The target is the cell division protein SepF.

Target sequence: MGLFKRKAKKKLEFTEYANYKGKDAKKRASLLTSFDRMEYMIVTDNSQETLFKICDTILAGKAVLANFDKLDARDANDMLAFISGVVYAKHGEVYKLDQKLFLFGRKEEYEDGSLYQYVEDTK

Starting binder sequence: SNQEEKIMYVDKYVKVYDDAKENHASKEEINKHIKHLEEMIEKKPQFAYTFTNVIVMLKKLLQ

Every structure and every effect on binding described here came from computation, not from experiment.

Swapped into the starting design, N2L boosted predicted binding to the target. Position 2 lies at the beginning of the binder's first helix, and neither the asparagine nor the leucine made a lasting contact with SepF, so the interface did not explain the gain. This variant became the incumbent, the design against which the next was judged.

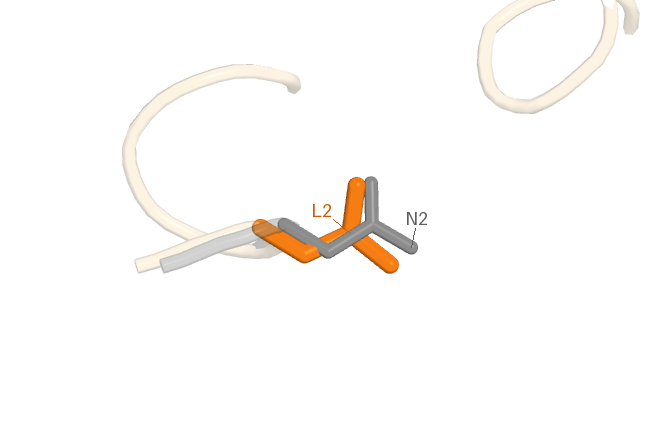
The N2L site, with the old side chain gray and the new one orange; target residues, blue in the close-ups, are too distant to appear here. Only one of the repeated predictions is pictured each time, with dashes for its possible hydrogen bonds; only those that persist from model to model count as bonds in the text.

Predicted affinity for the V10F/D11F/T50F variant fell sharply. The binder's Val10 had rested against target Phe82 and Gly85, while Asp11 beside it and Thr50 on the third helix had only grazed SepF. With phenylalanine at all these positions, the binder could not be placed reliably. The rings may have crowded the interface, though none could be blamed individually, and the variant was dropped.

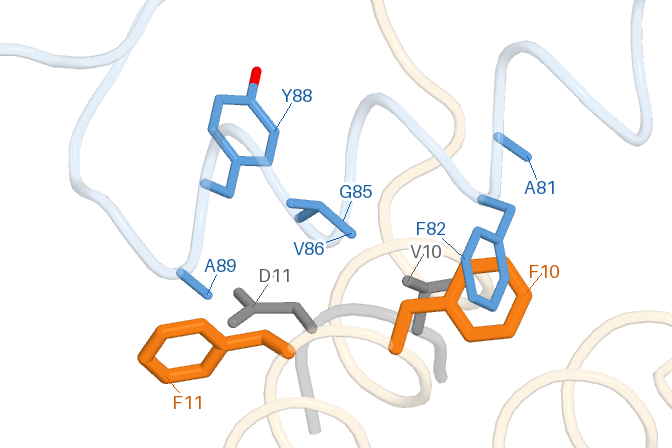
V10F and D11F, with target Ala81, Phe82, Gly85, Val86, Tyr88 and Ala89.

V10A made for a better predicted binder. Alanine kept the contact with target Phe82 and gave up the one with Gly85. Along the binder's first helix, Glu4 and Ile7 picked up target Leu3 and Phe4, respectively, and Val14 moved from target Ala89 to Phe82. Binder Lys6 lost target Ala81, and binder Ile7 lost target Ser84. The smaller side chain probably let the helix settle differently against SepF, and Ala10 was carried forward.

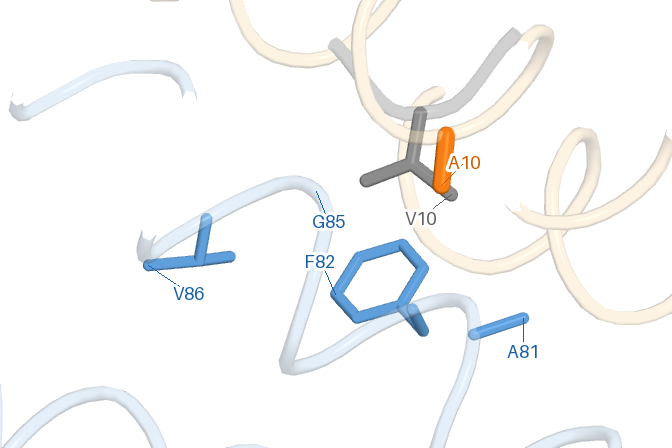
V10A, with target Ala81, Phe82, Gly85 and Val86.

A10Q, placed in the incumbent, seemed highly unfavorable to modelled binding. Where alanine had tucked against target Phe82, glutamine left the binder without a dependable position. A long polar side chain presumably had no room so close to the target helix. Ala10 stayed.

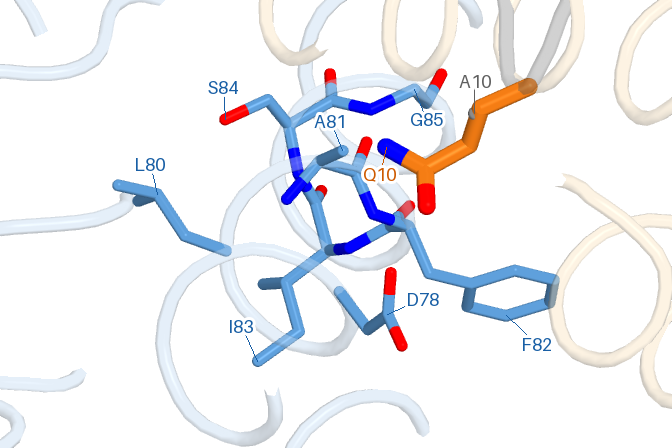
A10Q laid onto the incumbent's pose, near target Ala81, Phe82, Ser84 and Gly85.

For K15Y/E22M/N53D, the predicted outcome was a large loss of affinity. In the incumbent, Lys15 lay against target Ala89 and Glu22 just brushed target Lys90, while binder Asn53 hydrogen-bonded to target Gln48 and nestled among Leu51, Phe52 and Phe82. The variant gave no convincing complex and was set aside. Burying an aspartate among those hydrophobic residues could have been costly, but its effect was not separated from the other mutations.

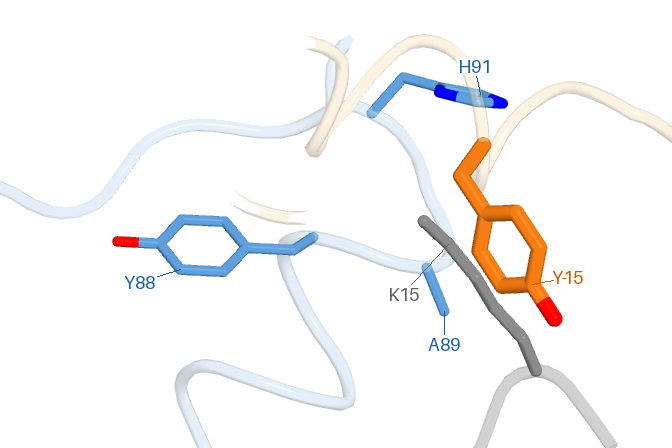
K15Y laid onto the incumbent's pose, with target Tyr88, Ala89 and His91.

Variant D11S behaved in the predictions about as the incumbent did. The aspartate had skimmed target Gly85, Tyr88 and Ala89, whereas serine sat against Gly85. Binder Ile7 regained target Ser84, but binder Val14 lost target Phe82. These small exchanges apparently balanced out, and the serine was not kept.

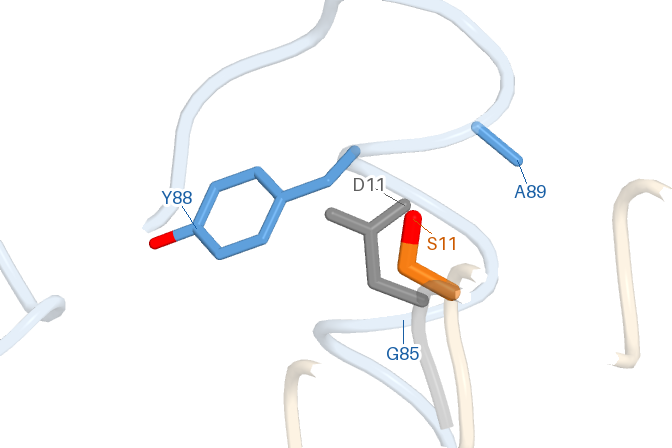
D11S, with target Gly85, Tyr88 and Ala89.

Introduced into the incumbent, E4D did not appreciably alter predicted binding. Shortening this acidic side chain near the start of the first helix removed its contact with target Leu3, and binder Ile7 also let go of target Phe4. Contacts with the N-terminal end of the target therefore seemed to count for little. Glu4 was retained.

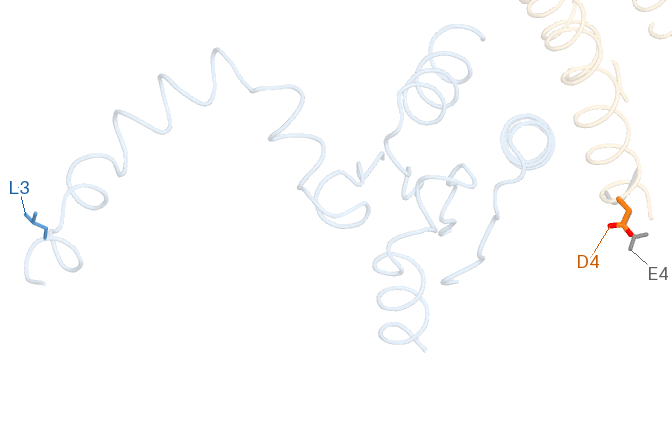
E4D, with target Leu3.

Computed affinity for Q3K/E4D/K6R went down steeply. Binder Gln3 had leaned on target Asn77 and hydrogen-bonded to its backbone, whereas lysine found no stable partner. Arginine at position 6 preserved the salt bridge to target Asp78 and added contact with Ala81. The contacts with target Leu3 and Phe4 vanished again, but E4D alone had done that harmlessly. Losing the Gln3 hydrogen bond was thus a plausible cause, although K6R or the combination could not be excluded. The incumbent stood.

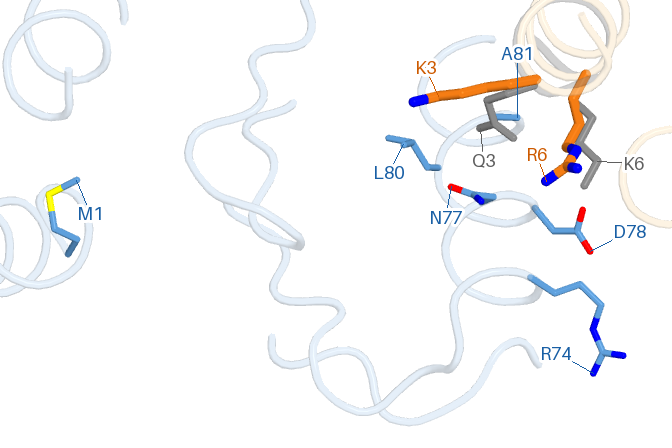
K6R and Q3K, near target Arg74, Asn77, Asp78 and Ala81.

Against SepF, A10E made for a much worse predicted binder. The alanine's fit against target Phe82 gave way to a complex that could not be modelled with confidence. Glutamate is about the size of glutamine and probably met the same shortage of space, with the added cost of shielding a charge from water. It was rejected.

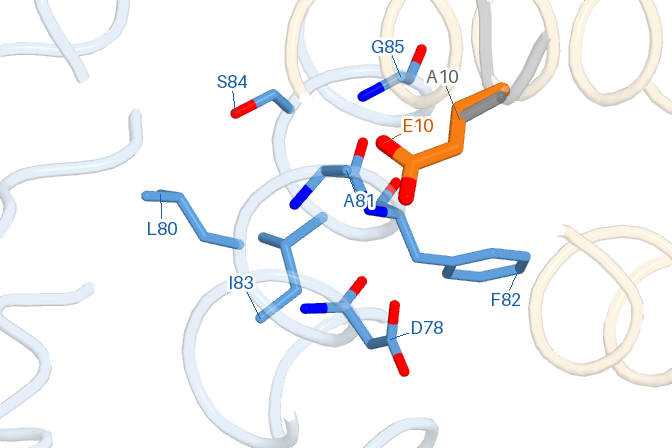
A10E laid onto the incumbent's pose, near target Asp78, Ala81, Phe82 and Gly85.

Q3N/Y49H/M57L appeared strongly unfavorable to predicted binding. Each mutation replaced an interface residue of the binder. Gln3 had held the backbone of target Asn77, and Met57 had covered target Phe52 and Phe82. Tyr49 had hydrogen-bonded to the backbone of target Asn46 while lying across Leu51, Asp78 and Met79. No trustworthy arrangement emerged for the variant, which was discarded. The shorter side chains may have fallen short of their partners, but their separate effects were unknown.

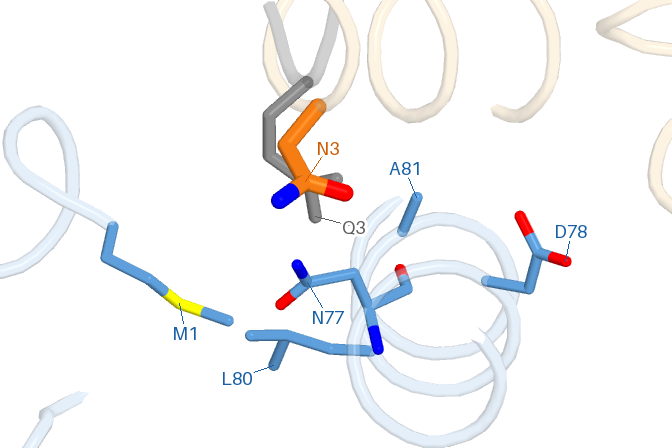
Q3N laid onto the incumbent's pose, near target Asn77, Asp78, Leu80 and Ala81.

For D11E/D18L/K43E, the prediction was a gain of affinity. With an extra methylene, binder Glu11 settled onto target Gly85, Tyr88 and Ala89, which aspartate had hardly reached. Leu18 gave up the salt bridge to target Lys90 and only grazed that region, and position 43, on the binder's second helix, had no lasting target contact before or after. Binder Ile7 and Val14 recovered target Ser84 and Ala89, respectively, while the contacts with target Leu3 and Phe4 disappeared, as did the hydrogen bond from binder Tyr49. Closer packing along the first helix may have helped, but no single mutation could be credited. All three entered the incumbent.

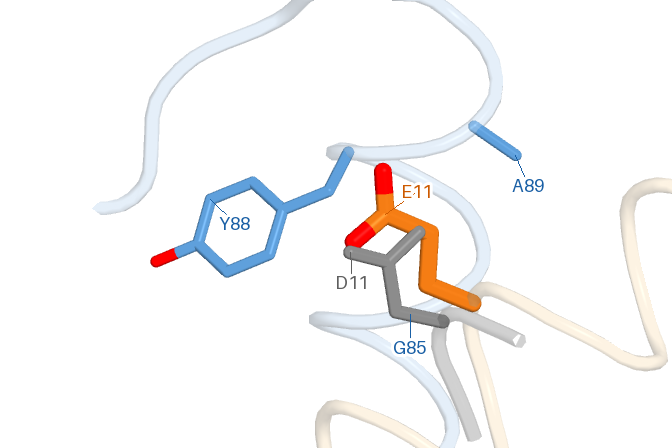
D11E, with target Gly85, Tyr88 and Ala89.

Variant E11D/Y49H/T50I was modelled as a binder roughly equivalent to this new incumbent. Asp11 still met target Gly85 and Tyr88 and hydrogen-bonded to the backbone of Ala89, and Ile50, like the threonine, touched target Phe82. His49 kept target Asp78 but lost Leu51 and Met79. Binder Asn53 also slipped off target Leu51, while the start of the first helix gained contacts with target Leu3 and Ala81. Tyrosine at position 49 thus seemed dispensable, at least in this combination. None of these mutations was adopted.

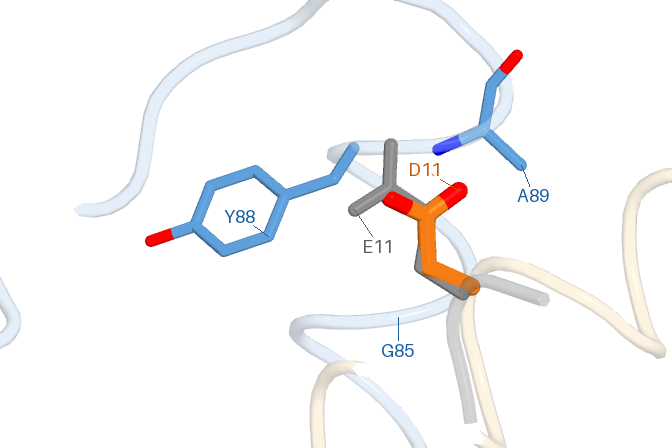
E11D, with target Gly85, Tyr88 and Ala89.

Swapped into the incumbent, M57W left predicted binding essentially unaltered. From the binder's third helix, tryptophan covered target Phe52 and Phe82 as methionine had, and extended to Cys55 and Val86. Binder Tyr49 regained its hydrogen bond to target Asn46, while binder Val14 lost target Ala89. There was evidently room for a large ring here, but filling it brought no net benefit, and Met57 remained.

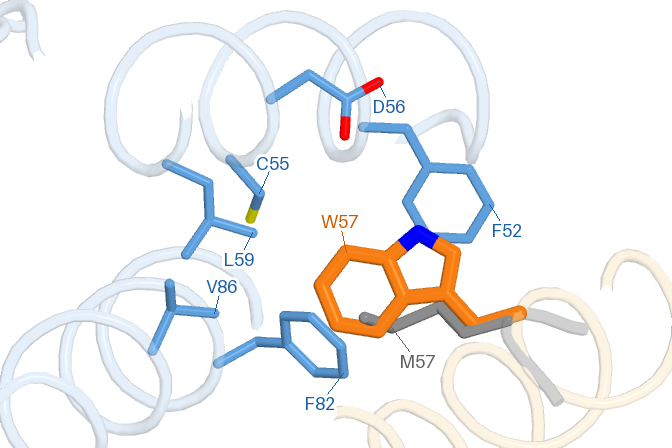
M57W, near target Phe52, Cys55, Phe82 and Val86.

Predicted affinity for N53I stayed about the same. Isoleucine kept the asparagine's contacts with target Leu51, Phe52 and Phe82, and touched Gln48 without hydrogen-bonding to it. Binder Val56 lost its own contact with that glutamine. A better hydrophobic match may have offset the missing polar interaction. The incumbent kept Asn53.

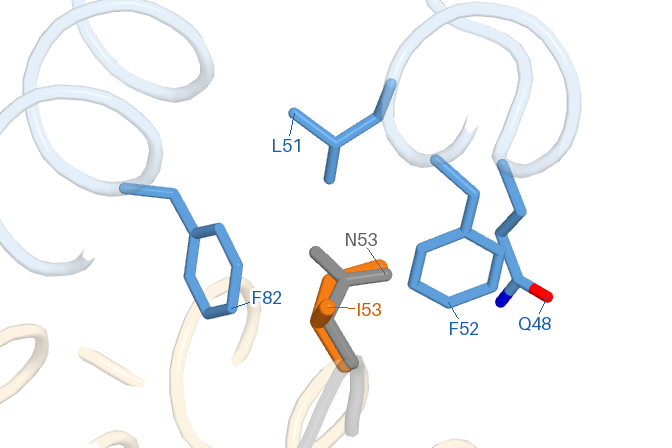
N53I, with target Gln48, Leu51, Phe52 and Phe82.

E11W made for a binder of practically unchanged predicted strength. The indole lay on target Tyr88 and Ala89 but lacked the glutamate's contact with Gly85, and binder Val14 and Lys15 both came away from target Ala89. Unlike its neighbor at position 10, this site accepted bulk, perhaps because the side chain could turn toward solvent. Glu11 stayed in place.

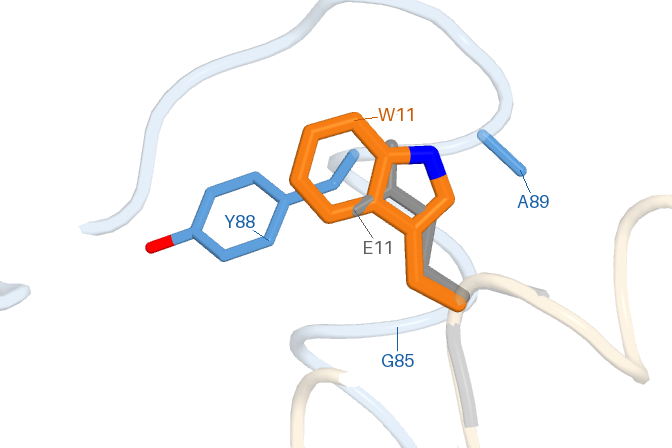
E11W, with target Gly85, Tyr88 and Ala89.

T50M, placed in the incumbent, seemed inconsequential for computed binding. Threonine at this third-helix position had touched target Phe82, and the longer, flexible methionine reached Asp78 and Ala81 as well. The broader contact brought no advantage, for reasons the structure left unclear, and the mutation was not carried forward.

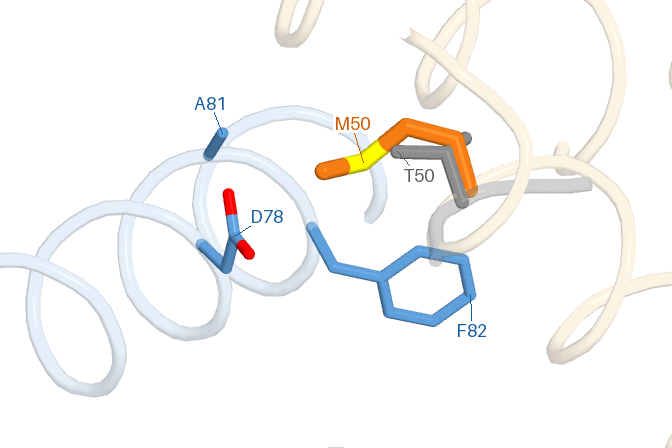
T50M, with target Asp78, Ala81 and Phe82.

For A10R, the predicted result was a severe loss of affinity. With arginine replacing the methyl group that had faced target Phe82, no reliable binding mode was found, and the alanine was kept. Neutral, negative and positive long side chains had now all fared badly here, which pointed to size more than to charge.

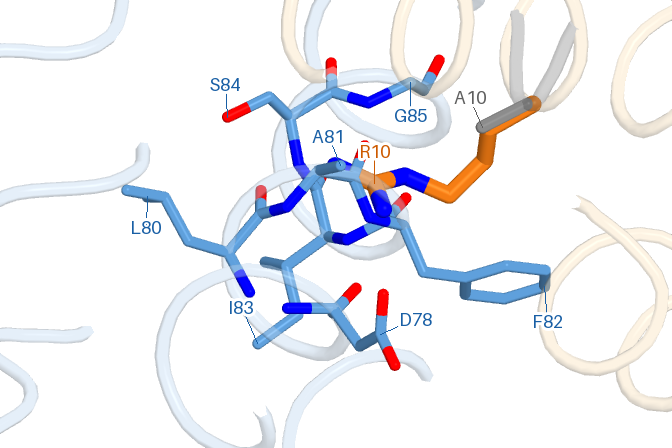
A10R laid onto the incumbent's pose, near target Asp78, Ala81, Phe82 and Gly85.

Variant A10F/E22D/M57S behaved as a badly compromised binder in the predictions. Binder Ala10 and Met57 had both touched target Phe82, with the methionine also covering Phe52, while binder Glu22 had scarcely reached target Lys90. The variant had no well-defined position on SepF and was dropped. Crowding at position 10 would fit the earlier results, but serine also removed hydrophobic surface at position 57, and the effects could not be disentangled.

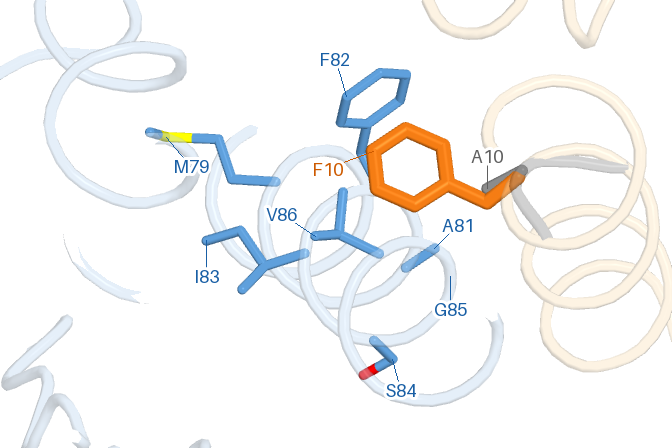
A10F laid onto the incumbent's pose, near target Ala81, Phe82, Gly85 and Val86.

The best design overall carried N2L/V10A/D11E/D18L/K43E. It was predicted to bind far better than the starting design, and its interface was modelled with confidence.

Final binder sequence: SLQEEKIMYAEKYVKVYLDAKENHASKEEINKHIKHLEEMIEEKPQFAYTFTNVIVMLKKLLQ

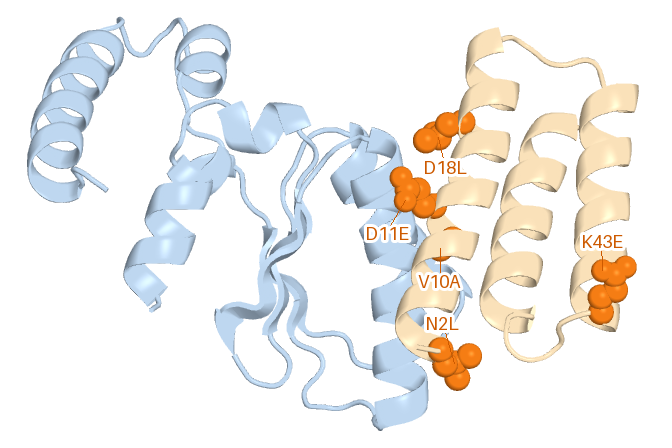
The whole final complex, with the target pale blue, the binder pale orange and the side chains that differ from the start as orange spheres.

Taken together, the predictions favored a binder whose first and third helices closed around target Phe82, which was touched by binder Ala10, Val14, Thr50, Asn53, Val54 and Met57. The clearest preference was for a small side chain at position 10. Alanine surpassed valine, whereas glutamine, glutamate, arginine and both combinations containing phenylalanine did far worse. Elsewhere on the first helix, the favored design laid hydrophobic Ile7 and Val14 along the target surface from Ala81 to Ala89. It also kept Gln3 hydrogen-bonded to the backbone of target Asn77 and Lys6 paired with target Asp78. Both variants that replaced Gln3 did poorly, though each carried other mutations. Position 11, facing target Gly85, Tyr88 and Ala89, tolerated small, acidic and aromatic side chains, and the salt bridge from position 18 was not required.

On the third helix, the predictions were compatible with hydrophobic or uncharged polar side chains against target Leu51, Phe52 and Phe82. Methionine at 50, isoleucine at 53 and tryptophan at 57 were all accepted, but none improved predicted binding. The changes to avoid were bulk at position 10 above all and, more tentatively because they came only in combinations, the loss of Gln3, a negative charge at position 53 and a small polar residue at position 57.